Target, a STAS domain-containing protein from Acetobacteraceae: MASVTLPERLDTSAAFALKSEIEQAVKNAGGEQVSLDASGVTYLGGLCLQVLLASRCPLVAPSEPVVEAYGLFGVSAYLTEPLAPLKE

Starting binder, an antibody Fv: VH: EVQLVQSGAEVKKPGSSVKVSCKASGYTFNKYIISWVRQAPGQGLEWMGEIAPELDVAYYAQKFQGRVTITADESTSTAYMELSSLRSEDTAVYYCARAKDKDYPVFEYWGQGTLVTVSS VL: NFMLTQPHSVSESPGKTVTISCTRSSGNIGEGHVQWYQQRPGSAPTTVIYRNNERPSGVPDRFSGSIDSSSNSASLTISGLKTEDEADYYCQSLIPFMDFKVFGGGTKLTVL

Backbone model:
């Protein structure tokens, strides 16, 4: 199983690097599912939250700040199940 | 020099939608976040949301979740804000703004504003 | 979530000094940087202070900003008031976690 360890602070300035890191990990996984280890996240901004949702990668061990952010946006269902794949 | 030029004023009926454009020049469009801020007549400034154009990922203030859509077209260096289900309370001047460098909470560059009037 | 509260209006004579307050309702004002914007009638806002106390190029040094943890507030101070300083002034900060940008309610400065 491939995984990406999410950095401690995911504010708006981190959005471009976050997207790039996830895309690289998905490419390197060659079709294997990539999970996002959210245990170390202490700060999650709204733009980075949208990047996580759009990745369609499952979260692992979401920290309390991550759980709270998802609750505030009404997307708590996706803490355990990623968004469905986009139709072509 | 950085410029943000917005589309012209609009008059809309309640229940309709409006889409305001913001054409950027003088910088690398994809590398900077564009925010949208509105101001009702005689009222203060209100942040609506923002987009990272290269990522095509947008994020909205809770008040506007479900009614606002912010998009970007990289080929024309243009950001858009669409607000649906318009009500009279949505009458406002709508601004696009770009952050100072990578210091995103600081709005240094502003468009000229677009007046949207919602009247019955 | 928090609010930023500003006085609705302030007035002062040319040549004098005015201070506009921006009080944060909960949490600590020092958790985020405070920006200040000037808006003249019919115009887009312009930045006069960023990162609590820094001035953009072209903003005169008679504009200054500060924060005060004990009162949980930020202040914009304008010395040597000129009639052209008559405008609306907004403070702005950021809600932690969500990065929501929050504006104060605005202060109308009248130079009498």
């Amino acid at each position: 199983m491939a995984s990406v360890t999410l950095p401690e602070r995911l504010d708006t300035s981190a959005a471009f690097a976050l997207k790039s890191e996830i895309e690289q990990a998905v490419k390197n996984a060659g079709g294997e599912q990539v999970s996002l280890d959210a245990s170390g996240v202490t700060y999650l901004g709204g733009l980075c939250l949208q990047v996580l949702l759009a990745s369609r990668c499952p979260l692992v061990a979401p920290s309390e700040p991550v759980v709270e952010a998802y609750g505030l946006f009404g997307v708590s269902a996706y803490l355990t199940e990623p968004l469905a794949p986009l139709k072509e | 020099e950085v410029q943000l030029v917005q589309s012209g004023a609009e008059v809309k009926k309640p229940g309709s939608s409006v889409k305001v454009s913001c054409k950027a020049s003088g910088y690398t469009f994809n590398k900077y976040i564009i925010s949208w801020v509105r101001q009702a007549p005689g009222q203060g400034l209100e942040w609506m949301g923002e987009i990272a154009p290269e990522l095509d990922v947008a994020y909205y203030a809770q008040k506007f979740q479900g009614r606002v859509t912010i998009t970007a077209d990289e080929s024309t260096s243009t950001a858009y804000m669409e607000l649906s289900s318009l009500r009279s309370e949505d009458t406002a001047v709508y601004y696009c703004a770009r952050a100072k460098d990578k210091d995103y909470p600081v709005f240094e560059y502003w468009g000229q504003g677009t007046l949207v009037t919602v009247s019955s | 979530n928090f609010m930023l509260t500003q006085p609705h209006s302030v007035s002062e004579s040319p040549g004098k000094t005015v201070t506009i307050s921006c009080t944060r309702s909960s949490g600590n004002i020092g958790e985020g940087h405070v920006q200040w914007y000037q808006q003249r009638p019919g115009s887009a806002p312009t930045t006069v202070i960023y990162r609590n106390n820094e001035r953009p190029s072209g903003v005169p040094d008679r504009f200054s900003g500060s924060i005060d943890s004990s009162s949980n507030s930020a202040s914009l101070t304008i010395s040597g008031l000129k009639t052209e300083d008559e405008a609306d002034y907004y403070c702005q900060s950021l809600i932690p976690f969500m990065d929501f940008k929050v504006f104060g309610g605005g202060t109308k400065l009248t130079v009498l």

The site combines loop residues (Asp11 and Thr42 to Gly45) with helical surfaces bearing Thr12, Phe16, Lys19, Leu47, Gln50, Leu72 and Phe73. Target residues have no prefix, while binder residues take H: for heavy or L: for light, numbered sequentially along each chain. All structures and binding effects here are computed, not measured, and may be mistaken. Each variant is built on the best design so far, the incumbent, and compared with it.

If H:E50S is introduced, binding is predicted to weaken. The swap trades a CDR-H2 carboxylate for a small hydroxyl. Neither this variant nor the start can be placed reliably on the target, so contacts offer no explanation. The start stays the incumbent.

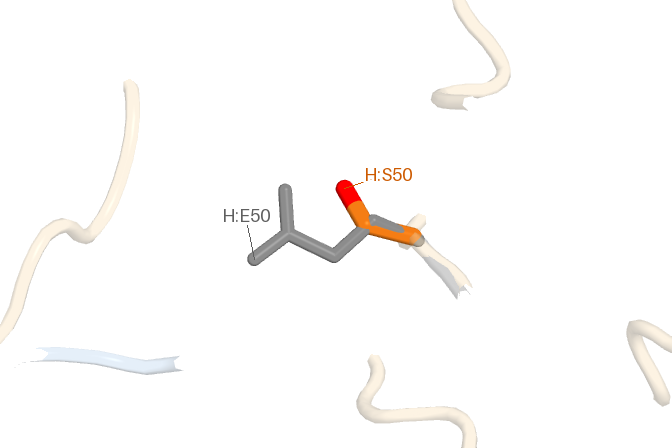
H:E50S with the old binder laid onto the new pose, old side chain gray and new orange; target residues, otherwise blue, are too distant to draw. Throughout, dashed lines are the polar contacts of just the one model drawn; only those that persist from model to model count as bonds in the text.

One would expect the L:D99E variant to bind far more tightly than the start, and it becomes the incumbent. The Fv now settles into a defined position. In CDR-L3, L:Glu99 hydrogen bonds to Tyr43 and to both the side chain and backbone of Thr12, while resting against Asp11, Tyr43 and Gly45. The extra methylene probably improves the fit enough to outweigh the like charge on nearby Asp11.

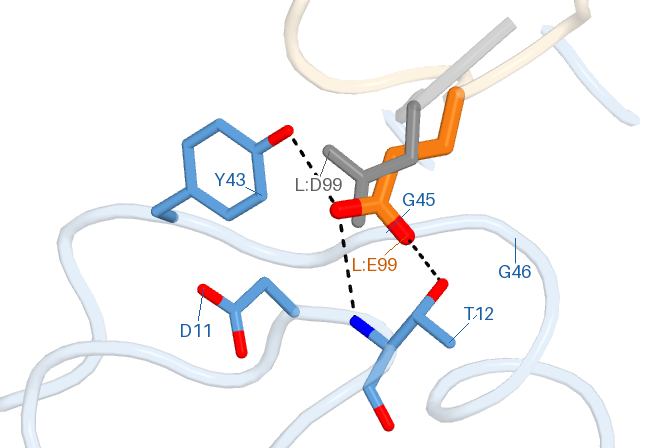
L:D99E beside Asp11, Thr12, Tyr43 and Gly45.

Together, H:V57L and H:K102F are predicted to weaken binding greatly. In the incumbent, H:Val57 of CDR-H2 sits against Leu47, Gln50 and Val51, and H:Lys102 of CDR-H3 just grazes Phe16. Both swaps add hydrophobic bulk, but the variant has no dependable pose to show which is responsible.

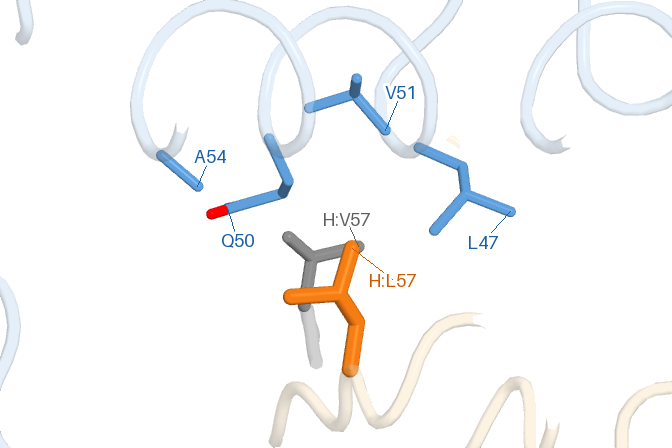
H:V57L near Leu47, Gln50, Val51 and Ala54.

For L:P96N with L:F100I, predicted binding goes down sharply. L:Pro96 only brushes Tyr43 and L:Phe100 leans on Phe73; after the swaps, the Fv's placement is uncertain. Losing the proline could loosen CDR-L3, and losing the ring could cost aromatic packing, but the two effects are not separated.

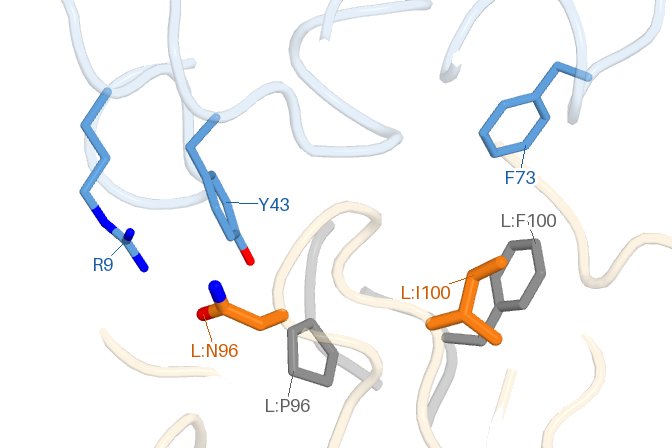
L:P96N and L:F100I with Arg9, Tyr43 and Phe73.

What H:V57I plus L:E99D produces is much weaker predicted binding. The first enlarges a side chain facing Leu47, Gln50 and Val51, and the second shortens the one bonded to Thr12 and Tyr43. No convincing complex remains. Reverting to aspartate is the likely cause, given the earlier single swap, though isoleucine may contribute.

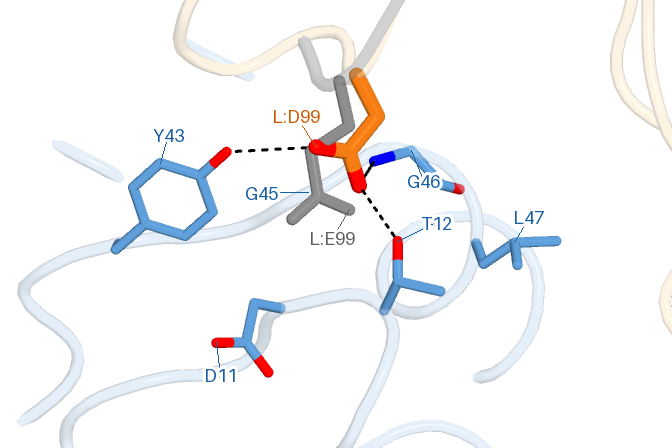
L:E99D among Asp11, Thr12, Tyr43 and Leu47.

Carrying L:F97Y, the binder forms a predicted interaction that roughly matches the incumbent's. Either CDR-L3 residue lies against Tyr43 and hydrogen bonds to it through the binder's backbone. Tyrosine also reaches Glu68 and Leu72 and makes a backbone-to-backbone bond with Gly46. Elsewhere, H:Ile33 gains Phe16 and Leu47, but H:Val57 loses Val51, H:Tyr59 loses Gln50 and H:Asp103 loses Ser13. The changes seem to cancel, and L:Phe97 stays.

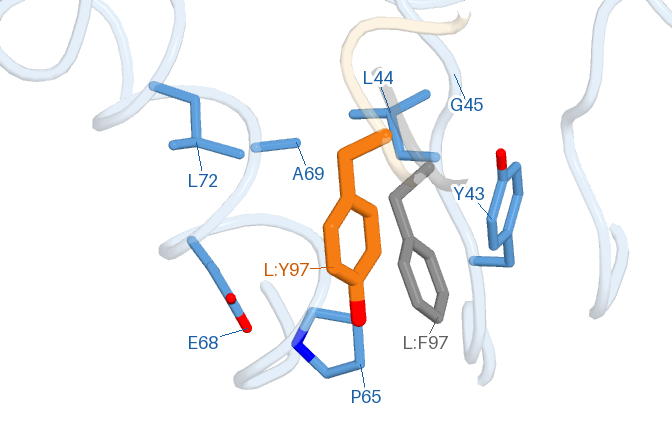
L:F97Y with Tyr43, Pro65, Glu68 and Leu72.

If H:L55V and L:F97W go in together, binding is expected to weaken greatly. H:Leu55 in CDR-H2 nestles among Ala15, Phe16, Lys19 and Leu47, its backbone hydrogen bonded to Lys19. Valine may be too short for that patch, or tryptophan too large beside Tyr43. With no reliable structure for the variant, both remain guesses.

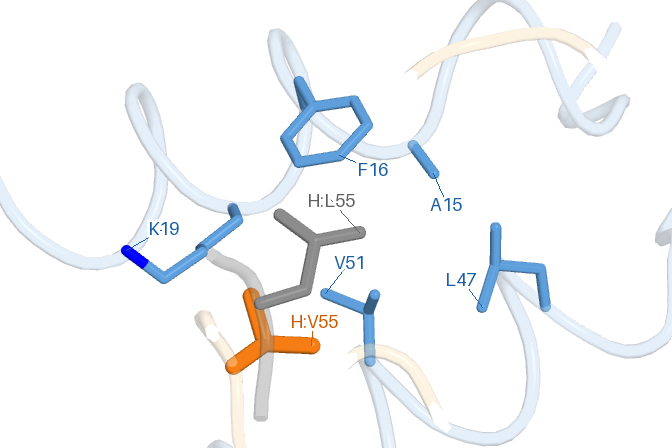
H:L55V facing Ala15, Phe16, Lys19 and Leu47.

One would expect the variant with H:L55S and H:D103E to bind far more weakly than the incumbent. Serine removes most of the nonpolar surface that leucine offers Phe16 and its neighbours, while glutamate lengthens a CDR-H3 residue touching Ser13. The pose becomes undefined. Lost hydrophobic packing is a plausible reason, though neither swap is isolated.

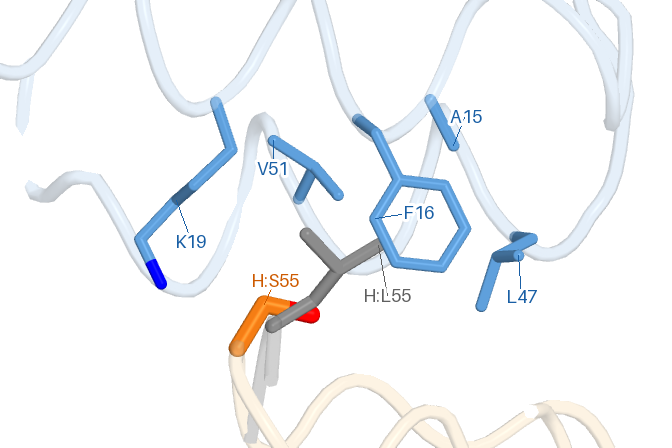
H:L55S laid onto the earlier pose, near Ala15, Phe16, Lys19 and Leu47.

The pair H:L55G and H:Y59F is predicted to weaken binding severely. Glycine deletes the leucine side chain and frees the backbone. Phenylalanine removes the hydroxyl from H:Tyr59, a CDR-H2 residue lying across Gly46, Leu47, Gln50 and Phe73. Either change could explain why the Fv no longer finds a clear position.

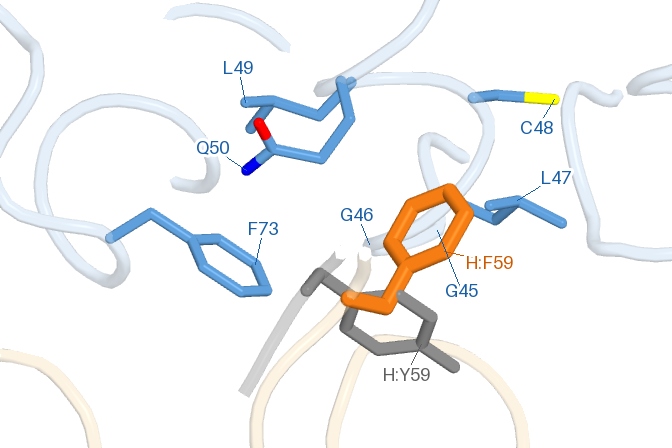
H:Y59F laid onto the earlier pose, near Gly46, Leu47, Gln50 and Phe73.

With H:E108D and L:M98Y, predicted binding goes up, and both swaps join the incumbent. In CDR-L3, L:Tyr98 keeps methionine's backbone bond to Gly46 and its contacts with Leu72 and Phe73, then adds Ala69. H:Gln62 and L:Phe100 also pick up Leu72, while H:Asp103 leaves Ser13. The broad ring may cover this nonpolar helix face better. Position H:108 in CDR-H3 has no consistent target contact before or after, but an indirect contribution remains possible.

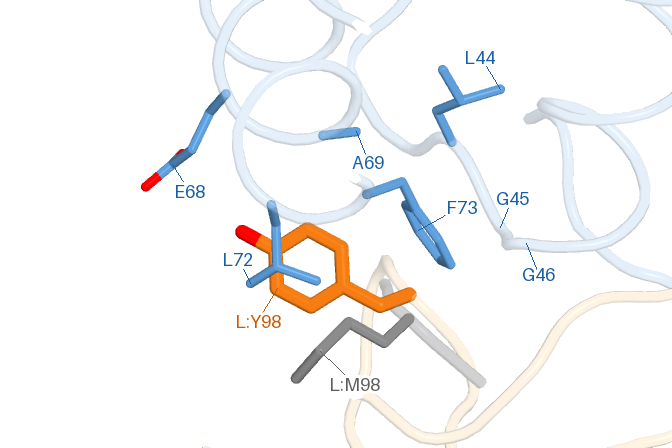
L:M98Y beside Gly46, Ala69, Leu72 and Phe73.

What L:Y98R produces is far weaker computed binding. The tyrosine ring covers Ala69, Leu72 and Phe73, whereas the arginine variant has no trustworthy pose. Since both methionine and tyrosine fit here, the patch probably suits a large, uncharged side chain and compensates poorly for burying a charge.

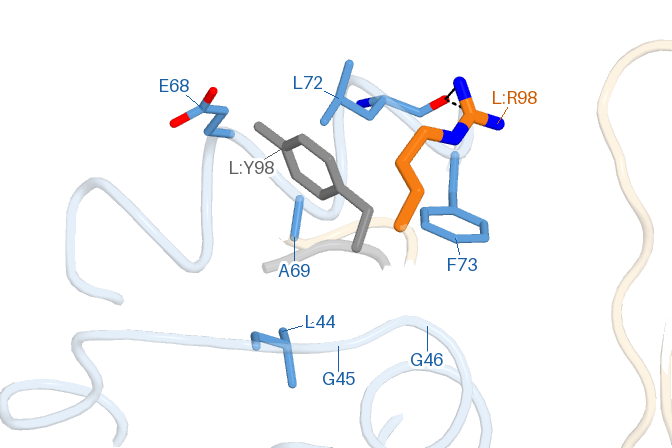
L:Y98R with Glu68, Ala69, Leu72 and Phe73.

Carrying L:F97G, the binder forms a modelled interaction much weaker than the incumbent's. L:Phe97 rests on Tyr43, with backbone hydrogen bonds to Tyr43 and Gly45; glycine merely skims Tyr43, Leu44, Gly45 and Ala69. L:Tyr98 also loses Ala69, and both H:Gln62 and L:Phe100 lose Leu72. This suggests that the phenylalanine helps position the surrounding loop as well as making its own contact.

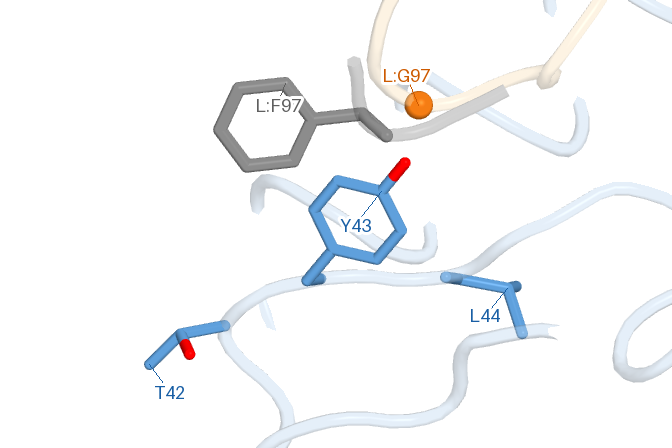
L:F97G next to Thr42, Tyr43 and Leu44.

If H:V57L and L:E99D are introduced, binding is predicted to weaken. This time the complex remains defined. H:Leu57 touches Gln50 and Val51 as valine does, although H:Tyr59 loses Gln50. L:Asp99 keeps the hydrogen bonds to Thr12 and Tyr43 but no longer meets Asp11. Aspartate can therefore make those bonds in this background, and the loss may reflect a subtler misfit at either position.

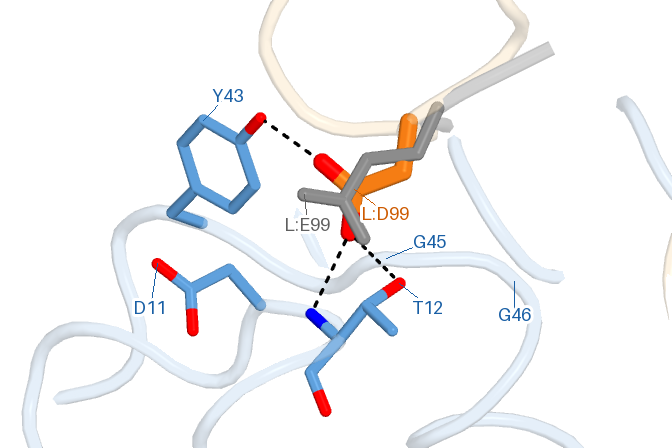
L:E99D beside Asp11, Thr12, Tyr43 and Gly45.

One would expect the H:L55Y variant to bind far more weakly than the incumbent. Leucine fits against Ala15, Phe16 and Lys19, with its backbone bonded to Lys19, but tyrosine leaves the pose unresolved. This swap comes alone, so the position itself matters. A long, rigid ring probably crowds a space suited to leucine.

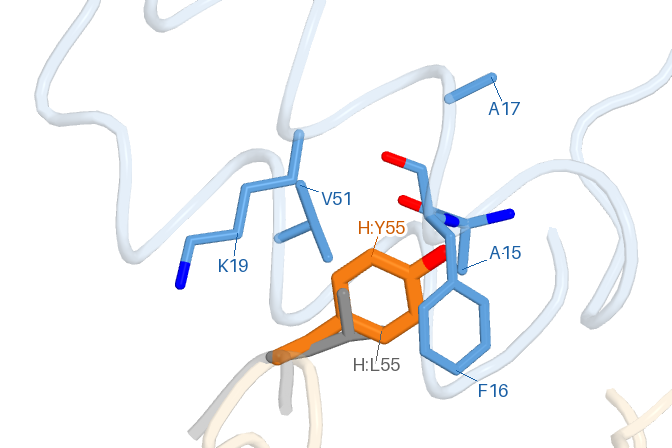
H:L55Y laid onto the earlier pose, near Ala15, Phe16, Lys19 and Val51.

Combining H:Y59E with L:F97Y is predicted to weaken binding. H:Glu59 hydrogen bonds to Gln50 but gives up tyrosine's packing across Gly46, Leu47, Gln50 and Phe73. L:Tyr97 holds on to Tyr43, adds Ala69, Leu72 and Phe73, and shifts a backbone bond from Gly45 to Gly46. The heavy chain gains contacts at Thr12 and Phe16, while H:Ala52 loses Leu47, H:Val57 loses Gln50 and H:Leu55 loses its bond to Lys19. L:F97Y was about neutral in an earlier background, making the missing H:Tyr59 ring the likelier cause.

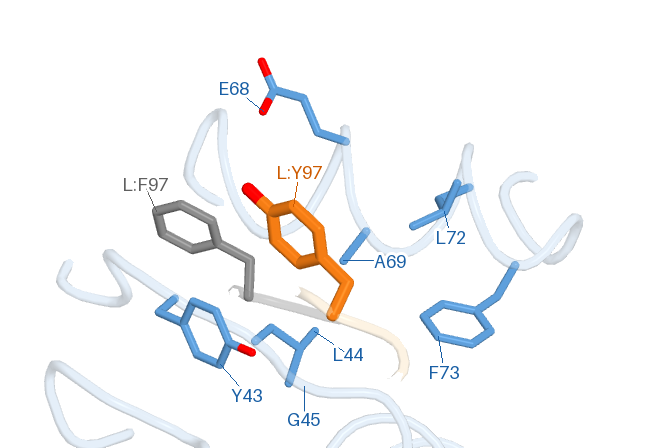
L:F97Y with Tyr43, Ala69, Leu72 and Phe73.

For H:E54Y with L:G32S, predicted binding goes up, and both are kept. In CDR-H2, H:Tyr54 lies against Phe16 as glutamate did, while position L:32 in CDR-L1 makes no lasting target contact either way. An aromatic ring may partner Phe16 better, and serine may steady its loop, but the unchanged contacts cannot settle which helps.

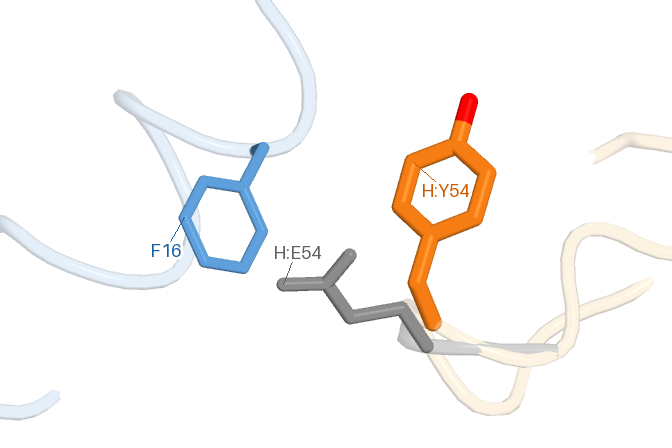
H:E54Y beside Phe16.

That last variant is the best overall, predicted to bind far more tightly than the start. It carries H:E54Y, H:E108D, L:G32S, L:M98Y and L:D99E.

Final binder: VH: EVQLVQSGAEVKKPGSSVKVSCKASGYTFNKYIISWVRQAPGQGLEWMGEIAPYLDVAYYAQKFQGRVTITADESTSTAYMELSSLRSEDTAVYYCARAKDKDYPVFDYWGQGTLVTVSS VL: NFMLTQPHSVSESPGKTVTISCTRSSGNIGESHVQWYQQRPGSAPTTVIYRNNERPSGVPDRFSGSIDSSSNSASLTISGLKTEDEADYYCQSLIPFYEFKVFGGGTKLTVL

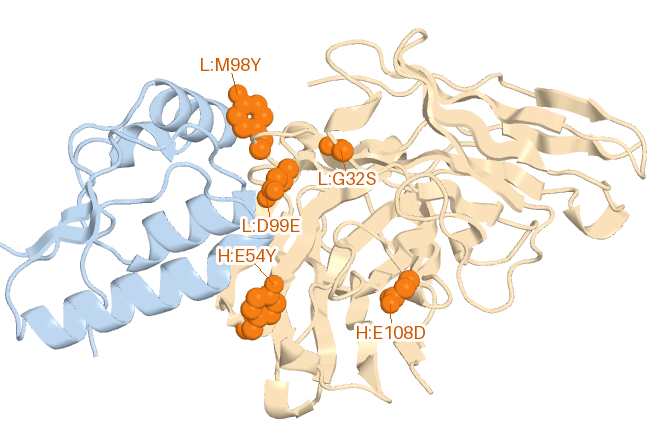
The final complex, with the target pale blue, the binder pale orange and side chains that differ from the start as orange spheres.

Against this target, the predictions favor an interface carried by CDR-L3 and CDR-H2. In CDR-L3, that means glutamate at L:99 bonding to Thr12 and Tyr43, phenylalanine or tyrosine at L:97 against Tyr43, and a large uncharged residue such as tyrosine at L:98 over Ala69, Leu72 and Phe73. The loop's backbone bonds to Gly45 and Gly46, and L:Phe100 meets Phe73.

In CDR-H2, they favor leucine at H:55 for the patch around Phe16 and Lys19. Tyrosines at H:54 and H:59 and a compact valine at H:57 are also preferred, though that evidence comes only from paired swaps. The predictions argue against shortening L:Glu99, removing the ring at L:97, placing arginine at L:98 or putting tyrosine at H:55 and, less certainly, against shrinking H:Leu55 or placing a charge at H:59.